# Side-chain recognition between a nanobody and cytochrome b562

Target, soluble cytochrome b562 from Mannheimia: MKLKLLLATTLFAFSTLGNAQSIKMEMMQMNMNANKLVRANSAEEFQQAAKNFVEITEKTKAIFPNSVEGDKAAEEDYQAGMQKLIDVVTEADKKAQAGNLQEAKIMISELEILKREYHKKYK

Starting nanobody: EVQLVESGGGLVQPGGSLRLSCAASDYISNILIMGWYRQAPGKGREFVAAINVGGLTAYADSVKGRFTISRDNSKNTVYLQMNSLRAEDTAVYYCAARLIGEVGKEYWGQGTQVTVSS

In silico complex, binder last:
């Protein structure tokens, strides 16, 4: 009885809060991988962090926060912003794989600028 | 349109110094990174140095300790101080810029020749 009630309550609560809670966790994971990009000591470390960052950010792009949900113009701008973050990391990874790790790391500085702009706009 | 104008190239003896300048169009307000690349005859273009809007710098290993990049924050101008020049530094030096939000797009100057010879 109590175990079945807990499972039902957990599943119901989890499904009703998923989007808002998911983007907060994804934003934290994006930050963690962005820090790994800045601190990478090899092209391989950079690539792994870049892969992780892109994967998390693609998921975040598909989930609209409450501040934009239902507003088509805001939804499009939100997705365009997430795509810019993906493109920055993808272009930097190309430089790192071409042997230019230091160039790649300075290109990552754009993430911090875009993140601040984005956080201000959609918080 | 972003325009980049290099100056300061020339002929110098080994061990000598040169200072390159690159001015971007003064109406451009969103420069993220400015930097220098070089291309020796018969070789690919290679990264030399860059500086971002916050003053963070990066250098190729081959020039670290000998070259210094700096930026004049009141102008859209970057400088490359090149000390202890060697024959292998002989190349055309290109200024490049990346703007905030224009991912994958690089703007290039026309290049300035640096020749290190006895």
């Amino acid at each position: 009885m109590k175990l079945k009630l807990l499972l039902a309550t957990t599943l119901f609560a989890f499904s009703t809060l998923g989007n808002a809670q998911s983007i907060k966790m994804e934003m934290m994971q994006m930050n963690m991988n962005a820090n790994k990009l800045v601190r990478a000591n090899s092209a391989e470390e950079f690539q792994q962090a870049a892969k992780n960052f892109v994967e998390i950010t693609e998921k975040t792009k598909a989930i609209f926060p409450n501040s934009v949900e239902g507003d088509k113009a805001a939804e499009e701008d939100y997705q365009a912003g997430m795509q810019k973050l993906i493109d920055v990391v993808t272009e930097a990874d190309k430089k790192a794989q071409a042997g230019n790790l230091q160039e790649a790391k300075i290109m990552i500085s754009e993430l911090e600028i875009l993140k601040r702009e984005y956080h201000k706009k959609y918080k | 349109e972003v325009q980049l104008v290099e100056s300061g190239g020339g002929l110098v003896q080994p061990g000598g110094s040169l200072r390159l300048s690159c001015a971007a169009s003064d109406y451009i307000s969103n420069i993220l990174i400015m930097g220098w690349y070089r291309q020796a005859p018969g070789k690919g273009r290679e990264f030399v140095a860059a500086i971002n809007v916050g003053g963070l710098t990066a250098y190729a290993d081959s020039v670290k300790g000998r070259f210094t990049i700096s930026r004049d924050n009141s102008k859209n101008t970057v400088y490359l101080q090149m000390n202890s020049l060697r024959a292998e530094d002989t190349a055309v030096y290109y200024c490049a810029a990346r703007l905030i939000g224009e991912v994958g797009k690089e703007y290039w100057g026309q290049g300035t020749q640096v020749t290190v010879s006895s």

The site was mostly helical, running from target K84 to Y118 and mixing charged residues (K84, D87, E91, K95, E103, E110, E117) with hydrophobic ones (V88, I106, M107, I113, L114). The nanobody met it with all three CDRs and two framework residues.

All structures and outcomes here were computed, not measured. Numbering is sequential along each chain rather than by an antibody scheme. Each mutant of the nanobody was compared with the parent sequence, the best design up to that point.

## 1. CDR1 and CDR3

L32I/I33L/I100E/G101R was computed to be unfavorable. Binder I32 added packing on target I113, but E100 put a charge against that same hydrophobic residue, and R101 lost glycine's backbone hydrogen bond to target E110. Binder R98 also traded its salt bridge with target E103 for bridges to E91 and E110. No single substitution could be blamed.

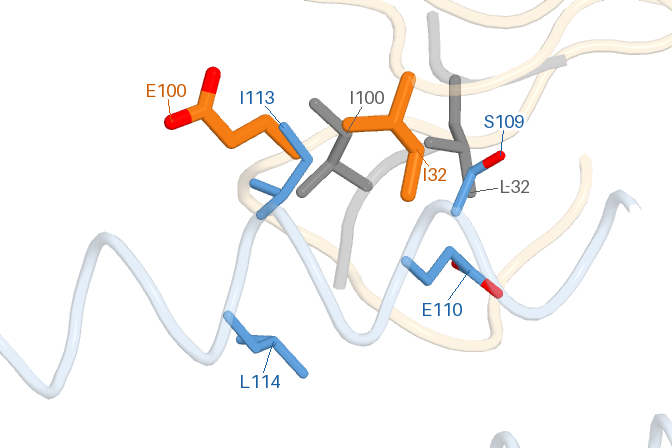
L32I and I100E near target E110 and I113, with old side chains gray, new ones orange and target residues blue. Dashes in these pictures mark polar contacts in a single prediction; the text goes by what most predictions agree on, which may be fewer bonds.

## 2. CDR2 and CDR3

A50G/L56F/R98L/V103I gave a large predicted loss. The mutant could not be placed reliably on the target, so its contacts were unknown. In the parent, binder A50 lay against target I106, V103 against target D87 and V88, and R98 paired with target E103, a salt bridge leucine cannot make.

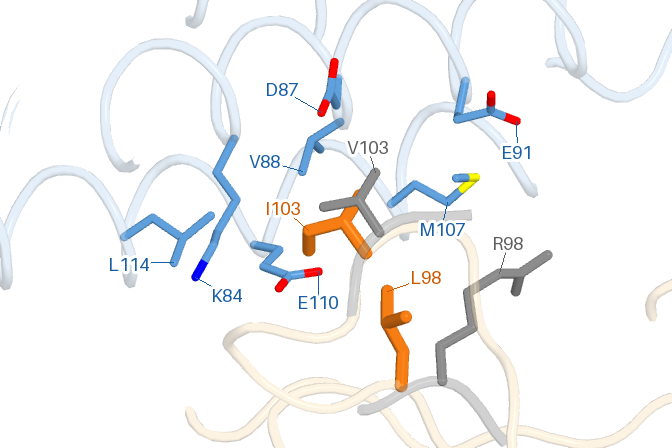
V103I and R98L near target D87, V88 and M107.

## 3. CDR1 and CDR2

L32F/V53Y was computed to be favorable and became the parent sequence. Binder F32 rested on target E110, as leucine had, while Y53 packed on target I113, which valine had only grazed. The broad rings may have covered the helix better, though their contributions were not separated.

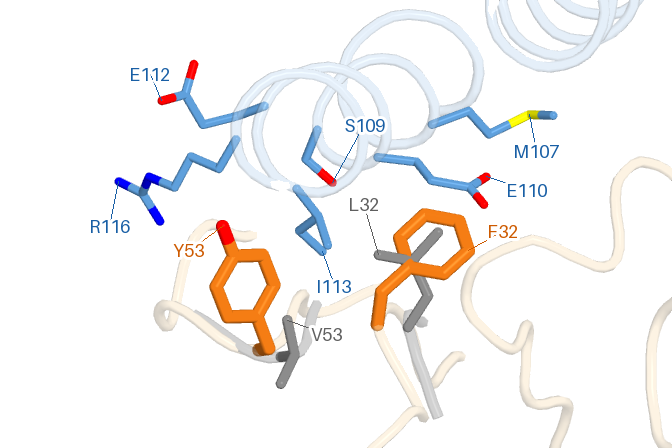
L32F and V53Y near target E110 and I113.

## 4. CDR2

L56F/Y59E was computed to be neutral, and the parent was kept. Before and after, binder position 56 only brushed target I106, and position 59 target Q102. Such peripheral placement probably explained the tolerance of both a ring and a charge.

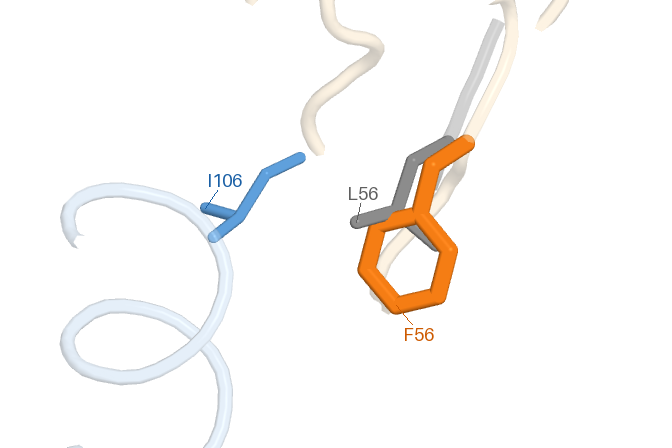
L56F beside target I106.

## 5. CDR2 and CDR3

A large predicted loss followed A50V/V103D. Binder V103 had packed on target D87, V88 and E91; aspartate gave this up and brought its negative charge close to D87, a likely source of repulsion. Binder V50 still met target I106, but N52 lost its packing there, perhaps displaced by the added bulk.

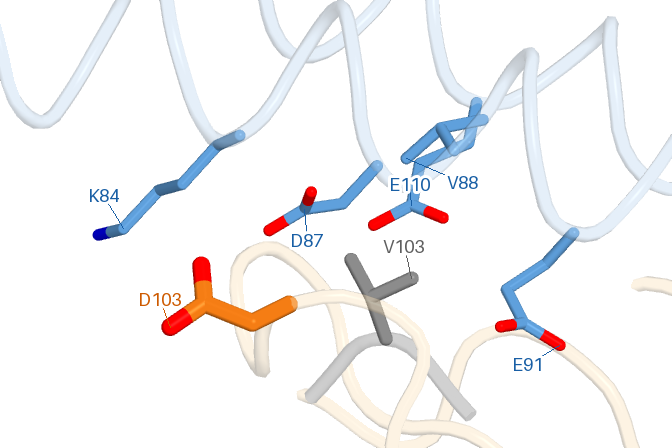
V103D near target D87, V88 and E91.

## 6. CDR1 and CDR2

F32M/Y53W was computed to be unfavorable. Binder M32 reached target E110 and I113, and W53 stayed on I113. The cost seemed to lie elsewhere: binder I33 left target I106, R98 lost its bridge to target E103, and G101 its hydrogen bond to target E110.

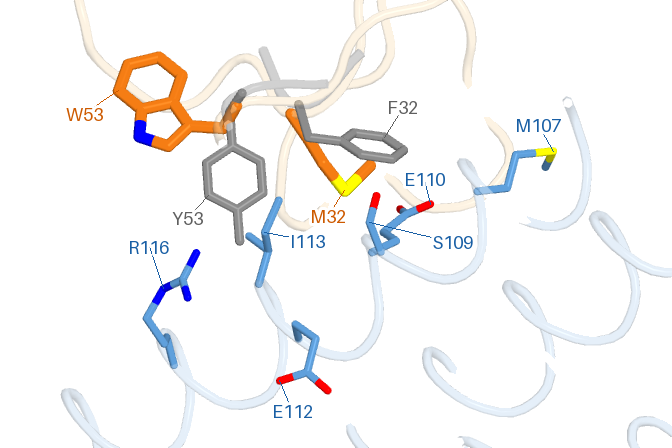
F32M and Y53W near target E110 and I113.

## 7. CDR2 and CDR3

T57M/R98W was computed to be strongly unfavorable, and no dependable binding geometry emerged. Binder T57 had been marginal to target I106, whereas R98 had bridged to target E103 and lain against M107. Replacing its charge with a bulky neutral ring was the likelier cause.

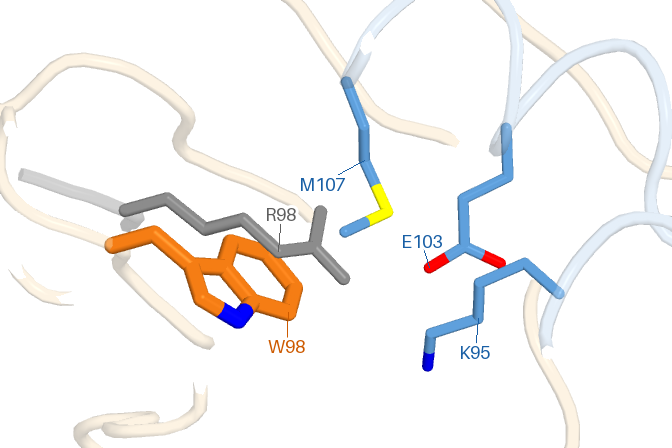
R98W near target K95, E103 and M107.

## 8. All three CDRs

For F32L/I33L/T57K/G101P, the result was a predicted loss. Binder L32 packed on target E110 and I113, and K57 stayed peripheral, but L33 kept only target I106, losing M107. Proline, which has no backbone NH, lost the hydrogen bond from position 101 to target E110. As in the first mutant, which also changed positions 32, 33 and 101, binder R98 swung from target E103 to E91 and E110.

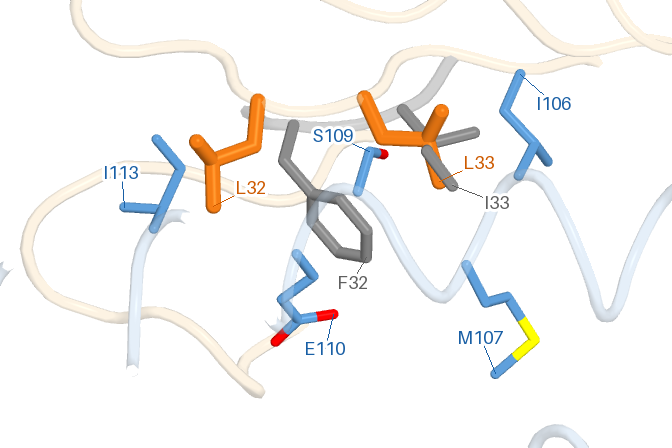
F32L and I33L near target I106, M107 and E110.

## 9. CDR2 and CDR3

A58Y/R98K produced a large predicted loss, with the mutant's placement uncertain. Binder A58 had fitted against target Q102 and I106, where tyrosine may have lacked room. Lysine kept the charge at binder position 98 but lacked arginine's reach and forked hydrogen-bonding group. Either could have been responsible.

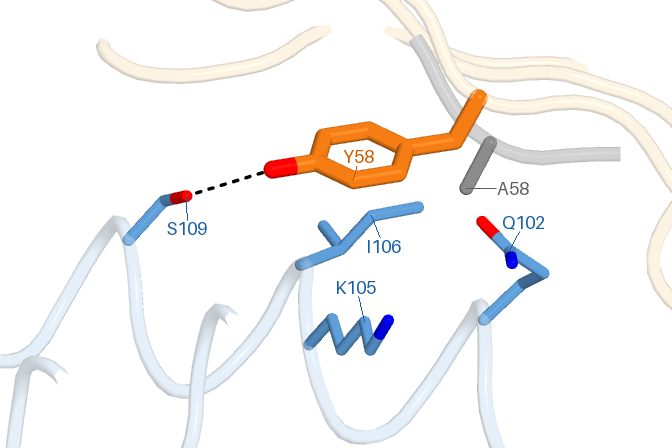
A58Y near target Q102 and I106.

## 10. CDR2 and CDR3

Y53S/E106L brought a predicted gain and was carried forward. Neither new side chain held a steady contact. Binder E106 had sat near the like-charged target E103, so leucine plausibly relieved a repulsion. Serine gave up tyrosine's packing on target I113, which binder F32 took up, suggesting that position 53 did not need a ring.

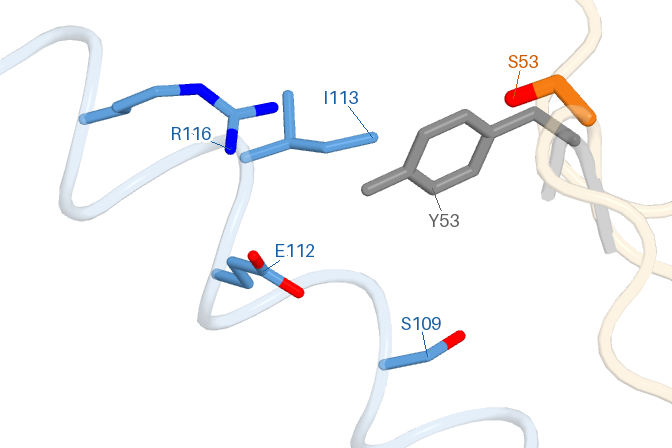
Y53S near target S109 and I113.

## 11. CDR2 and CDR3

I51L/T57A/R98Y/V103Y was computed to be strongly unfavorable and yielded no trustworthy complex. Binder positions 51 and 57 had hardly reached target I106. The tyrosines were more suspect: one removed the charge facing target E103, and the other put a ring where a compact valine had met target D87, V88 and E91.

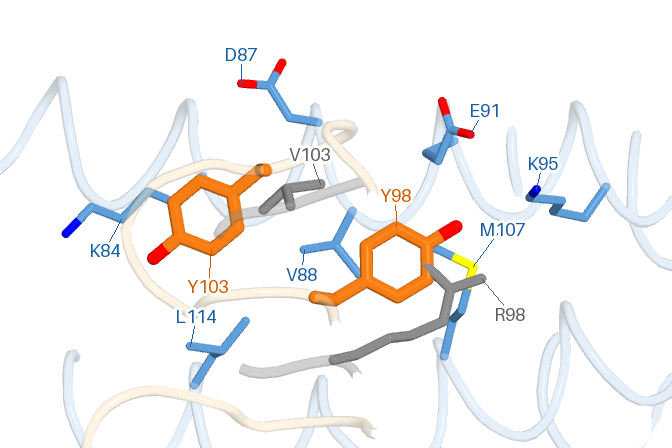
V103Y and R98Y near target V88, E91 and M107.

## 12. CDR3

G101D/G104Y gave a large predicted loss. Binder D101 formed a salt bridge with target K84, and Y104 packed on target D87 and E91. However, the backbone bond to target E110 disappeared, and binder V103 left target E91. The new contacts may have come at the price of a distorted loop.

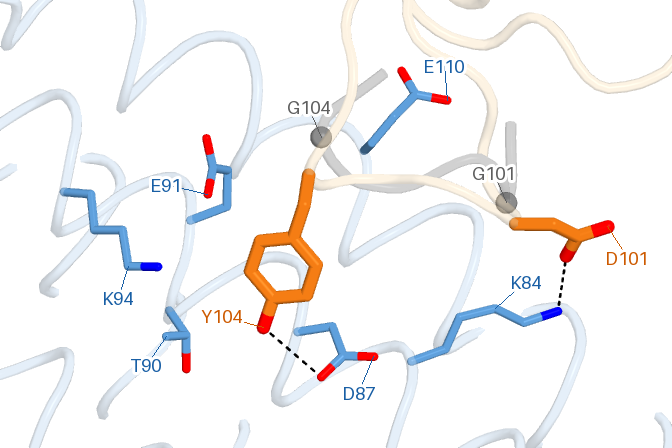
G104Y and G101D near target K84, D87 and E91.

## 13. CDR2 and CDR3

L56T/V103W was computed to be strongly unfavorable. Binder T56 stayed peripheral, while W103 left valine's patch for target K84, E110, I113 and L114. Binder I33 lost target I106, and R98 its bridge to target E103. Tryptophan apparently did not fit the original spot and disturbed the wider interface.

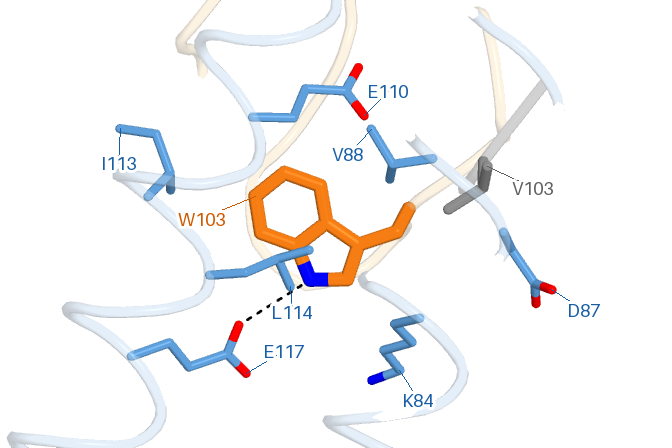
V103W near target K84, E110, I113 and L114.

## 14. CDR1 and CDR2

With F32R/T57Y came a large predicted loss. Binder R32 still lay on target E110 and I113, but lost S109 and formed no salt bridge. Y57 remained marginal to target I106, and binder V103 slipped off target E91. An unpaired charge beside target I113 may have been costly, though these modest contact changes did not fully explain the result.

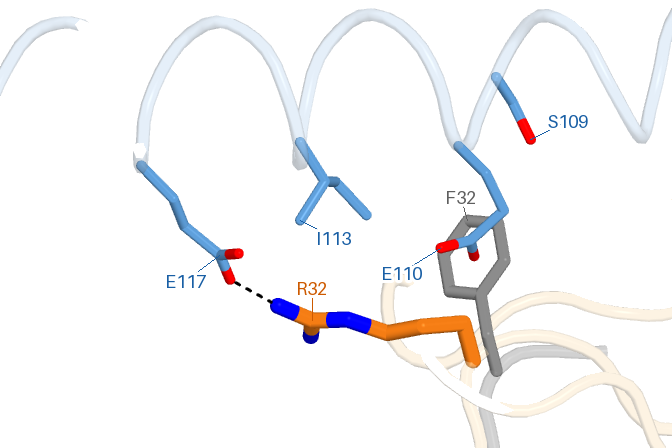
F32R near target S109, E110 and I113.

## 15. CDR1 and CDR2

I33M/N52D left the prediction essentially unchanged and was not adopted. Binder M33 loosened isoleucine's contact with target I106. D52 kept asparagine's hydrogen bond to target S109 and added packing on I106 and S109, so the two effects may have cancelled.

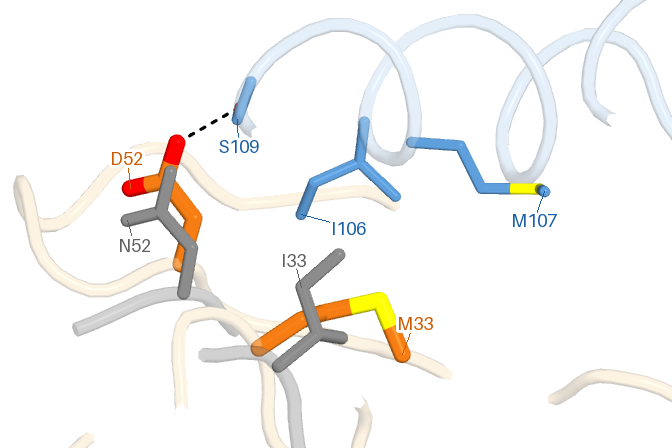
N52D and I33M near target I106 and S109.

## 16. All three CDRs

I28T/Y59G/I100V/G101H was computed to be favorable and replaced the parent. Binder T28 made no steady contact, G59 stayed at the fringe near target Q102, and V100 kept isoleucine's packing on target I113. H101 preserved the backbone bond to target E110, unlike arginine, proline or aspartate. Its ring also hydrogen-bonded to target K84 and E117 and packed on K84 and L114, making it the likeliest contributor, although it was not tested alone.

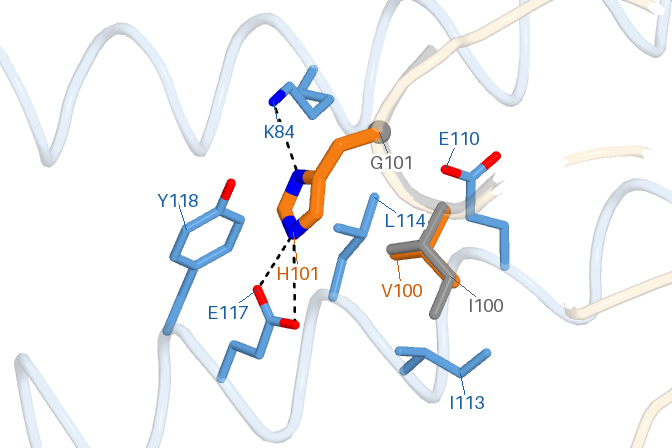
G101H and I100V near target K84, E110, I113, L114 and E117.

## The resulting design

The best design overall: EVQLVESGGGLVQPGGSLRLSCAASDYTSNIFIMGWYRQAPGKGREFVAAINSGGLTAGADSVKGRFTISRDNSKNTVYLQMNSLRAEDTAVYYCAARLVHEVGKLYWGQGTQVTVSS

It carried I28T/L32F/V53S/Y59G/I100V/G101H/E106L, a large predicted gain over the start, and its interface was modelled with confidence.

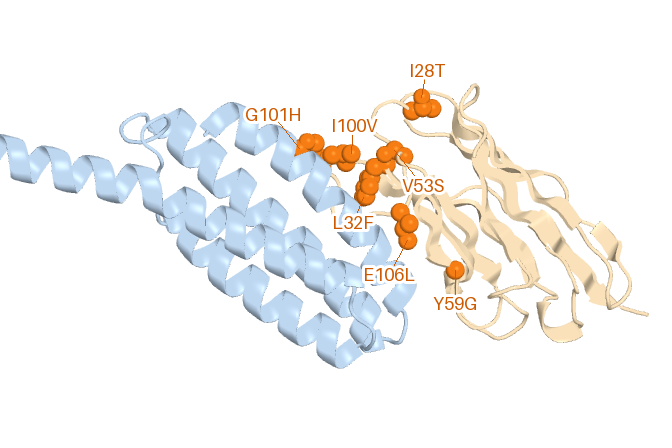
The final complex, with the target pale blue, the binder pale orange and side chains that differ from the start as orange spheres.

## What the predictions favor

Because substitutions came in groups, these preferences are inferences. In CDR3, the predictions favor arginine at binder position 98, paired with target E103, and a compact valine at 103, against target D87, V88 and E91. Every mutant that replaced either gave a large predicted loss, even with lysine or isoleucine. At binder position 101 they favor histidine, which joined target K84, L114 and E117 while keeping the backbone bond to E110.

Target I113 appears best covered by nonpolar groups, binder F32 and V100. Target I106 was met by binder I33, N52 and the small A50 and A58, while framework Y37 and F47, never varied, lay against target E103. Binder positions 53, 56 and 59 look more permissive.

The predictions argue against acidic binder residues near target D87 or E103, added bulk at binder positions 50, 58 and 103, and new contacts that displace the salt bridge to target E103 or the backbone bond to target E110.